The starting design is an 84-residue helical minibinder that lays its first and third helices against 7-carboxy-7-deazaguanine synthase (QueE) from Hyperthermus butylicus.

Target sequence: MSRSARRKTSALNTVLRVVEVFASIQGEGPFTGTYSVFVRLAGCNLRCPFCDTRYAWSLEAGKPLGVEELVEEIARYEPSLVVITGGEPLLQRHPLNSLVEGLESLGLRVQLETNGILPAPARDEQLWRVYHVVSPKDVPVRVPGAKLHPSWVDYARATGRAWFKFLVANEQHVREVAEYVAKLGIPRSRVYIMPLTPEKLDMKELLELHSRIASLAVKWRLNFSPRLHLLVQLP

Starting binder: SPEDVIREIDETLAKVWELTAKALEAARRGNLEEAARYLREALELMRKAAELARRIGHEELEREIREYIEFIERLIEIIREQRE

Structure prediction before any mutation:
């Protein structure tokens, strides 16, 4: 098979629409504090009112990049973690699996961030082997159309490679999250609550909110996620 | 009312994502014609959602939905090419 024919046959599998690639610290969830390279993919299937990356909603915000080229760019940063985020990365599922394969061949650890509307990885996907932080958008602030796909709970139980992260502002929100995860059978050890930060908080207000939500995490026996990058003013 | 139209758009998008999930499952099982059928159905619903957004003058939402239409159309073409 000629080089041209092979590239045409797998074009979707080898090209991603990428908004940005940058080095920073993972500020949220189970890998908080890790030196990371972020790969933000274009396109989202939601328009959450609290989204802080609205510039990634449009597919036109992303440039087409070849997977091989992207792997080389990521590797030059020498990351401890590659965080694939977006928009919603699973909208580009087929070439994303190719990216994961390339990153794994270099021994790079990968974490995906997803809203969980599209199904969890199948056993024969490269995505099966990476870590996932799933942020359902139907609780506590419900976004219409944002139903968590049930396969994520099965995947988390089968692999131990998925966690569930929820934005909360107060104890009422935490109660709703606790009821939701209990109903779905998600163990508390896999659940993170994280401060829902209004636009424009000063540092004092941001710290007070973190303290309040952290105290609620202890009270409700849930894990706490900071928004560390906001506290230390990193991207 | 505009709020009723927005609710209809949200319900339509929920059906689109359900169909997209079914398409991904069909493709995983090697049922590429079935995957394409689900994506074509999702495309029809996305076109309906785009028209609803246009009707209430929500230009940004209409533009975003039409960009997703282009994305889905490309996915259908790639699925068809894999069959050949």
């Amino acid at each position: 098979m000629s080089r041209s024919a092979r590239r045409k046959t797998s074009a979707l599998n080898t090209v991603l629409r990428v908004v940005e690639v940058f080095a920073s610290i993972q500020g949220e969830g189970p890998f908080t504090g890790t030196y990371s390279v972020f790969v933000r993919l274009a396109g989202c299937n939601l328009r959450c009112p609290f989204c802080d990356t609205r510039y990634a909603w449009s597919l036109e915000a992303g440039k087409p990049l070849g997977v091989e080229e992207l792997v080389e760019e990521i590797a030059r940063y020498e990351p401890s973690l590659v965080v694939i985020t977006g928009g919603e990365p699973l909208l580009q599922r087929h070439p994303l699996n190719s990216l994961v394969e390339g990153l794994e061949s270099l021994g790079l650890r990968v974490q995906l961030e997803t809203n969980g509307i599209l199904p969890a990885p199948a056993r024969d996907e490269q995505l099966w082997r990476v870590y996932h932080v799933v942020s359902p958008k139907d609780v506590p602030v419900r976004v219409p159309g944002a139903k968590l796909h049930p396969s994520w709970v099965d995947y988390a139980r089968a692999t131990g490679r998925a966690w569930f992260k929820f934005l909360v502002a107060n104890e009422q929100h935490v109660r709703e999250v606790a009821e939701y995860v209990a109903k779905l059978g998600i163990p508390r050890s896999r659940v993170y609550i994280m401060p829902l930060t209004p636009e424009k908080l000063d540092m004092k207000e941001l710290l007070e909110l973190h303290s309040r939500i952290a105290s609620l995490a202890v009270k409700w026996r849930l894990n706490f996620s900071p928004r560390l990058h906001l506290l230390v003013q990193l991207p | 009312s505009p709020e009723d139209v927005i609710r209809e758009i949200d319900e339509t998008l929920a059906k689109v994502w359900e169909l997209t999930a079914k398409a991904l499952e069909a493709a995983r099982r090697g049922n590429l014609e079935e995957a394409a059928r689900y994506l074509r159905e999702a495309l029809e619903l996305m076109r309906k959602a785009a028209e609803l957004a246009r009707r209430i003058g929500h230009e940004e939402l209409e533009r975003e939905i039409r960009e997703y239409i282009e994305f889905i159309e490309r996915l259908i073409e790639i699925i068809r090419e894999q069959r050949e």

From helix 1, binder Trp17 rests against target Asn45 and Ile117, Ala21 against Pro119, and Leu24 against Arg93. From helix 3, binder Glu64 meets target Arg47, Tyr68 hydrogen-bonds to the backbone of Asn45, and Phe71 covers Leu59 and Leu91. Binder Arg74 lies near the like charge of target Arg17. All structures and outcomes here are computational predictions, not measured results. Each mutant is built from and compared with the baseline, the best design so far, and all mutations are in the binder.

T20V+A27E, on helix 1, ranks far higher than the start and becomes the baseline. Thr20 grazes target Leu118, whereas valine grazes Leu91, and Glu27 just reaches target His94 where alanine has no stable partner. Elsewhere, binder Leu13 gains target Pro144, and binder Tyr68 hydrogen-bonds to the Arg47 backbone. Exchanging a hydroxyl for a methyl plausibly suits the leucine surroundings, but neither mutation can be credited alone.

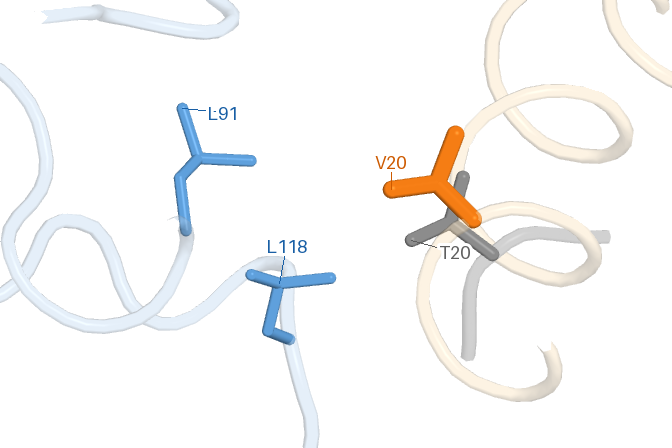
T20V beside target Leu91 and Leu118, with the old side chain in gray, the new in orange and target residues in blue. Each close-up shows one of several predicted models, with close polar atoms joined by dashes; the description keeps to bonds found in a majority of the models.

R28K+E64W+E67W is strongly disfavored by the calculation. On helix 1, Lys28 keeps the salt bridge to target Asp124 but trades Glu125 for His94. On helix 3, Trp64 spreads from target Arg47 to Pro49, Val143 and Pro144, while Trp67 gives up the glutamate's salt bridge with Arg47 to lie against Cys44, Asn45 and Trp57. The binder shifts, losing the newly acquired contacts of its Leu13 and Tyr68. The two bulky rings may displace a better arrangement.

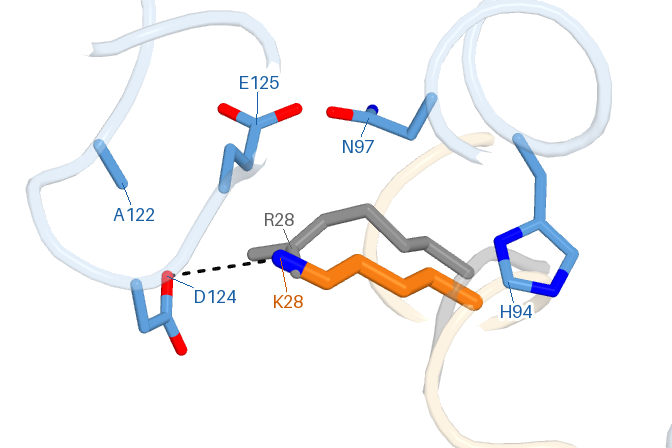
R28K with target His94, Asn97, Ala122, Asp124 and Glu125.

V20L+E27A+F71L is slightly superior by the score and is carried forward. Leu20 settles against target Leu118, a firmer contact than valine makes with Leu91. Position 27 still brushes target His94, and Leu71 holds the same target leucines, 59 and 91, as phenylalanine. An aromatic ring thus seems unnecessary on that patch, although the source of the small gain is not isolated.

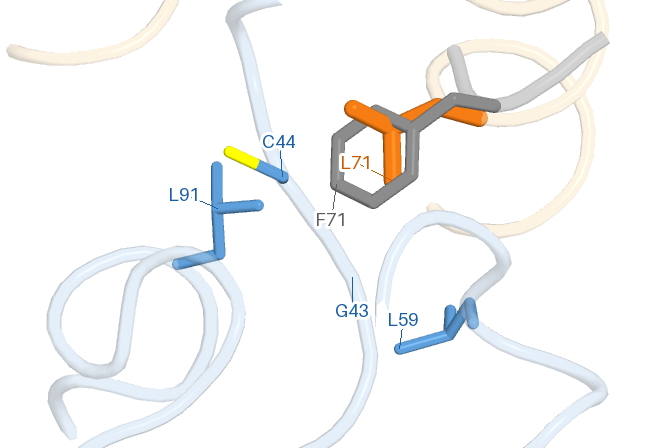
F71L among target Gly43, Cys44, Leu59 and Leu91.

L20T+L75F is predicted to be neutral, so the baseline stands. Thr20 lets go of target Leu118, while on helix 3 Phe75 leans on target Leu91 in place of leucine's faint contact with Leu59. One hydrophobic contact may offset the other, or both may matter little.

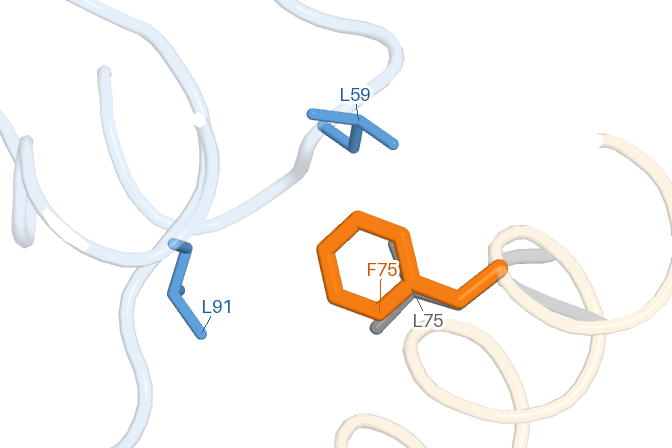
L75F near target Leu59 and Leu91.

With L20T+E64L, the design is far less likely to bind, by the model. In the baseline, Leu20 meets target Leu118 and Glu64 meets target Arg47, but the mutant cannot be placed reliably, so its contacts offer no explanation. Removing a negative charge beside the arginine is one possible cause.

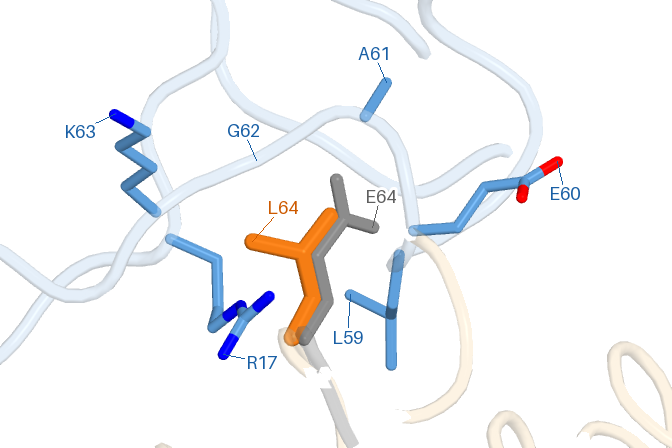
E64L, with the old binder overlaid on the new pose, near target Arg17, Leu59, Glu60 and Lys63.

L20T+E64M ranks slightly lower and is set aside. Met64 stays against target Arg47 and adds Pro144. Thr20 only skims target Leu91, and binder Leu24 moves from Leu118 to Leu91. Binder Arg28 also gains a salt bridge to target Glu125, and binder Ile78 a contact with Arg17. Since this mutant differs from the previous one only at position 64, methionine is much better tolerated there than leucine, perhaps because an unbranched chain adapts more easily to the arginine.

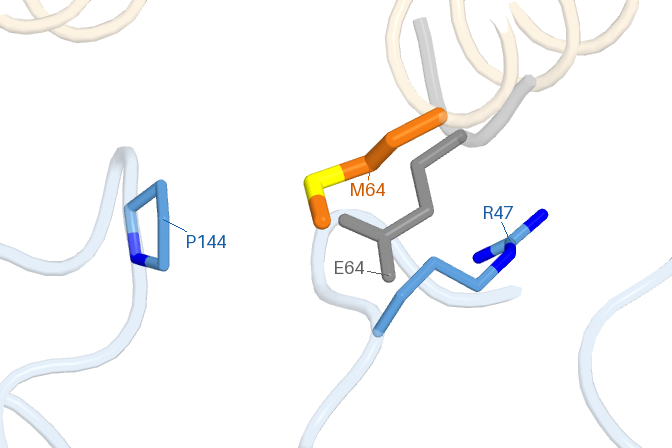
E64M alongside target Arg47 and Pro144.

L13M+L20T leaves the ranking about where it is and is not kept. On helix 1, Leu13 fits against target Pro144 and Gly145, whereas methionine makes only glancing contact with Gly145. Thr20 again gives up target Leu118. These losses may be balanced by binder Leu24 reaching Leu91 and by new salt bridges from binder Arg28 and Arg29 to target Glu125 and Asp124, respectively.

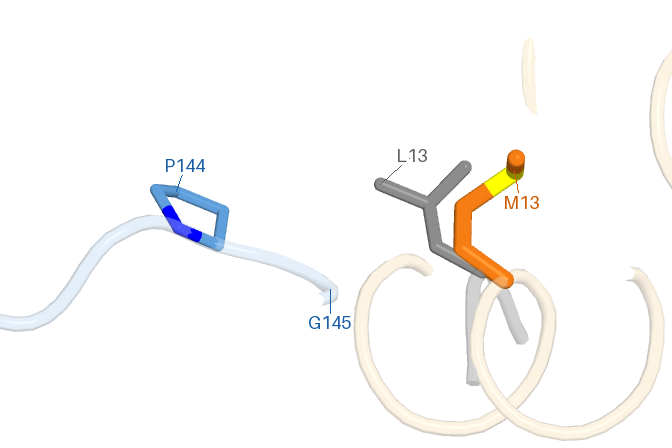
L13M next to target Pro144 and Gly145.

L20T+E60D is slightly favored by the calculation and becomes the baseline. Thr20 exchanges target Leu118 for a light touch on Leu91, and binder Leu24 also moves from Leu118 to Leu91. Binder position 60, on helix 3, has no lasting target contact as either glutamate or aspartate. The contacts do not account for this small gain.

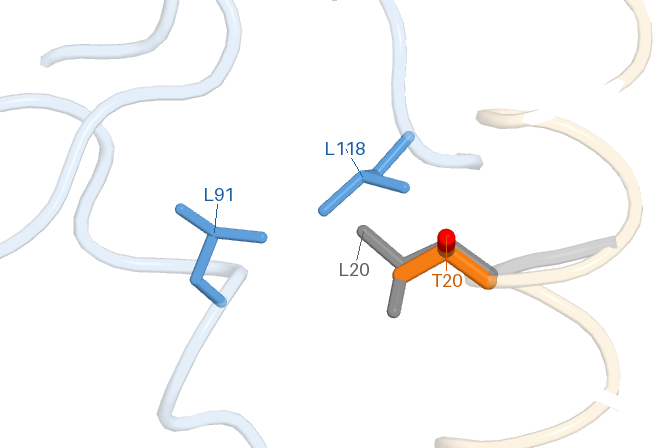
L20T with target Leu91 and Leu118.

For D60E+I78W, the prediction is neutral, and the baseline is unchanged. Position 60 remains out of contact. Late in helix 3, Trp78 lies against target Leu12, where isoleucine merely skirts Leu59. Binder Glu18 gains a salt bridge to target Lys147, and binder Arg28 and Arg74 meet target His94 and Glu60. Additional contacts evidently need not raise predicted binding.

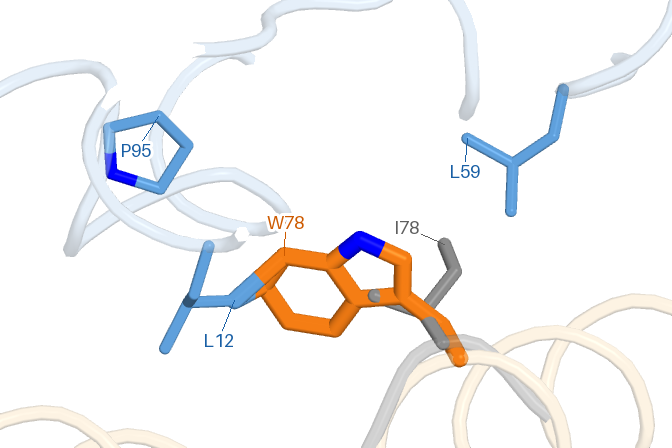
I78W amid target Leu12, Leu59 and Pro95.

L24Y+D60E is far inferior by the score. Binder Leu24 sits on target Leu91, but tyrosine lies against Arg93 instead, and position 60 still makes no stable contact. Because D60E also occurs in the preceding neutral mutant, the tyrosine is the likelier cause. Its long, polar-tipped ring may fit poorly in a space that accommodates leucine.

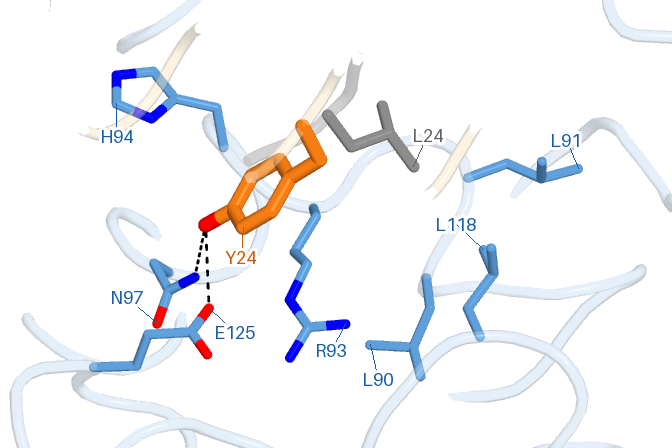
L24Y and the surrounding target residues, including Leu91, Arg93, His94 and Leu118.

D60E+L75Y is predicted to be deleterious. Leu75 lightly touches target Leu59 and Leu91, whereas tyrosine reaches Leu12 and hydrogen-bonds to the Leu91 backbone. On helix 1, binder Leu24 loses Leu91, and both it and Arg28 form backbone hydrogen bonds to target His94. With position 60 still uninvolved, a reasonable inference is that the new polar bonds fail to repay the disturbed hydrophobic fit.

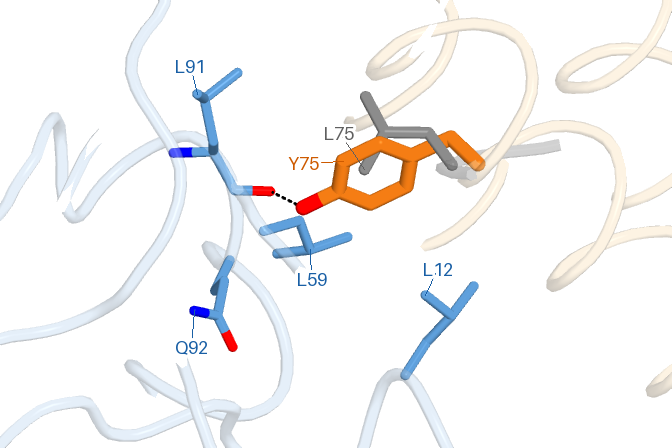
L75Y with target Leu12, Leu59, Leu91 and Gln92.

R7E+D60E ranks about level with the baseline and is not retained. Neither position 7, early in helix 1, nor position 60 engages the target before or after mutation. That probably explains why even a charge reversal makes little difference.

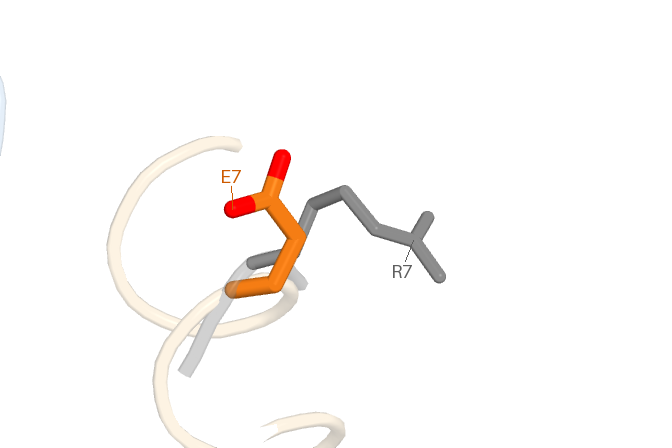
R7E, with no target residue near enough to be drawn.

D60E+L71M makes little difference to the calculation, and the baseline stays. Met71 keeps target Leu91 but exchanges Leu59 for Cys44 and Asn45, while position 60 has no partner. This site appears to accept hydrophobic side chains of several shapes.

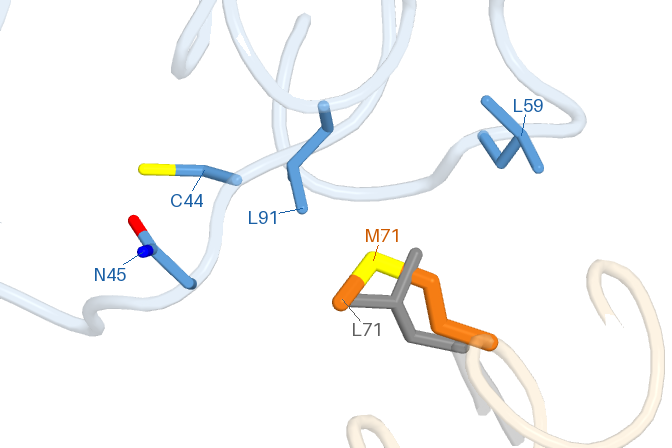
L71M among target Cys44, Asn45, Leu59 and Leu91.

T20V+A27E+A36E is more likely to bind, by the model, and is adopted as the baseline. Val20 touches target Leu91 as lightly as threonine does, but Glu27 now rests against target His94, and binder Leu24 adds Leu118. Position 36, on helix 2, makes no stable target contact in either form. T20V and A27E have now appeared together in two improved mutants, which suggests that the pair helps to seat helix 1, though their separate shares are unknown.

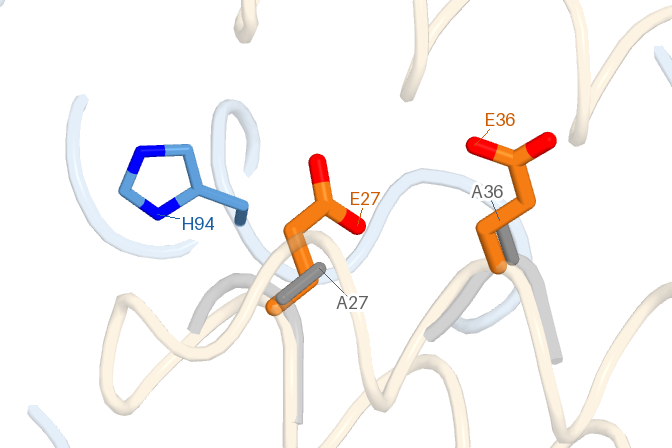
A27E and A36E, shown with target His94.

W17Q+R28Y+E67I ranks far lower, and the model finds no trustworthy placement for it. In the baseline, Trp17 lies against target Asn45 and Ile117 and hydrogen-bonds to the Asn45 backbone, while Arg28 and Glu67 form salt bridges with target Asp124 and Arg47. Losing a large ring and two charge pairs at once probably removes important anchors, but the cost cannot be divided among them.

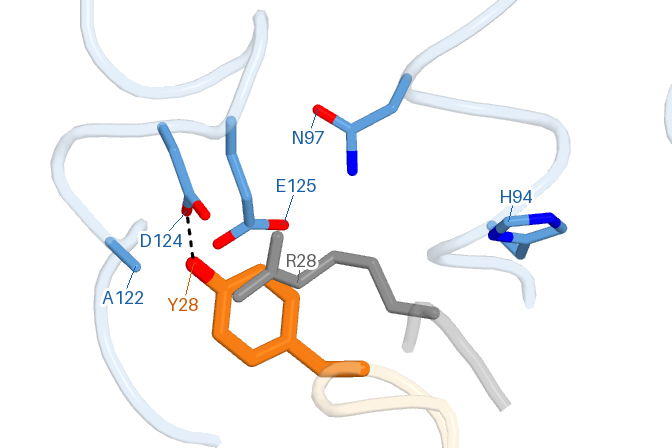
R28Y with target His94, Asn97, Ala122, Asp124 and Glu125.

L39Q+D60E+E77R is neither favored nor disfavored to any clear degree, and is not carried forward. Positions 39, on helix 2, and 60 stay out of contact. Arg77, on helix 3, forms a salt bridge with target Glu60 where glutamate has no partner. Binder Glu18 pairs with target Lys147, but binder Glu27 loses His94. Salt bridges exposed to water often contribute little, which may be the case here.

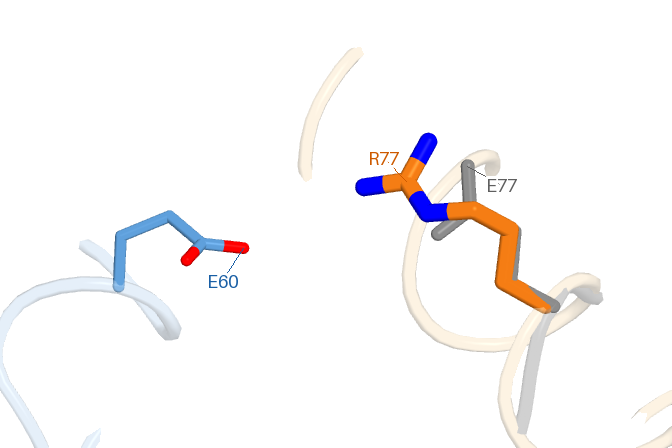
E77R beside target Glu60.

The best design overall is T20V+A27E+A36E+E60D+F71L relative to the start. It ranks far higher than the starting design, and its interface is predicted with confidence.

Final binder: SPEDVIREIDETLAKVWELVAKALEAERRGNLEEAERYLREALELMRKAAELARRIGHEDLEREIREYIELIERLIEIIREQRE

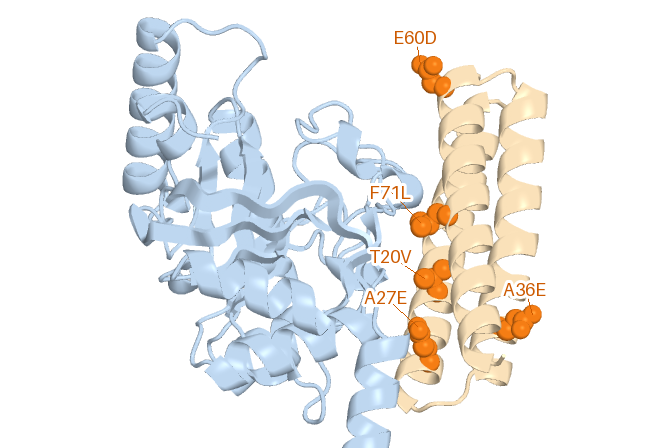
The whole final complex, with the target in pale blue, the binder in pale orange and side chains that differ from the start as orange spheres.

Against this target, the predictions favor a hydrophobic center of moderately sized side chains, flanked by aromatic anchors and complementary charges. Binder Leu24 and Leu71 cover the patch formed by target Leu59, Leu91 and Leu118, and methionine is also accepted at 71. Binder Trp17 and Tyr68 combine ring contacts with hydrogen bonds to the backbone of the target's Asn45 to Arg47 loop, while binder Leu13 and Ala21 meet target Pro144 and Pro119. Valine at 20 and glutamate at 27 are favored in combination. Around this center, binder Asp10, Arg28, Glu67 and Arg74 pair with target Arg142, Asp124, Arg47 and Glu60, respectively, although none of these pairs is tested alone.

The predictions argue against tyrosine at 24 or 75, leucine at 64, and combinations that put tryptophans at 64 and 67 or strip away Trp17, Arg28 and Glu67 together. Glutamate remains the safest choice at 64 and 67, beside target Arg47. Mutants with extra bulk or a new salt bridge late in helix 3 bring no predicted gain, so the calculation favors preserving the central fit over adding contacts at its edge.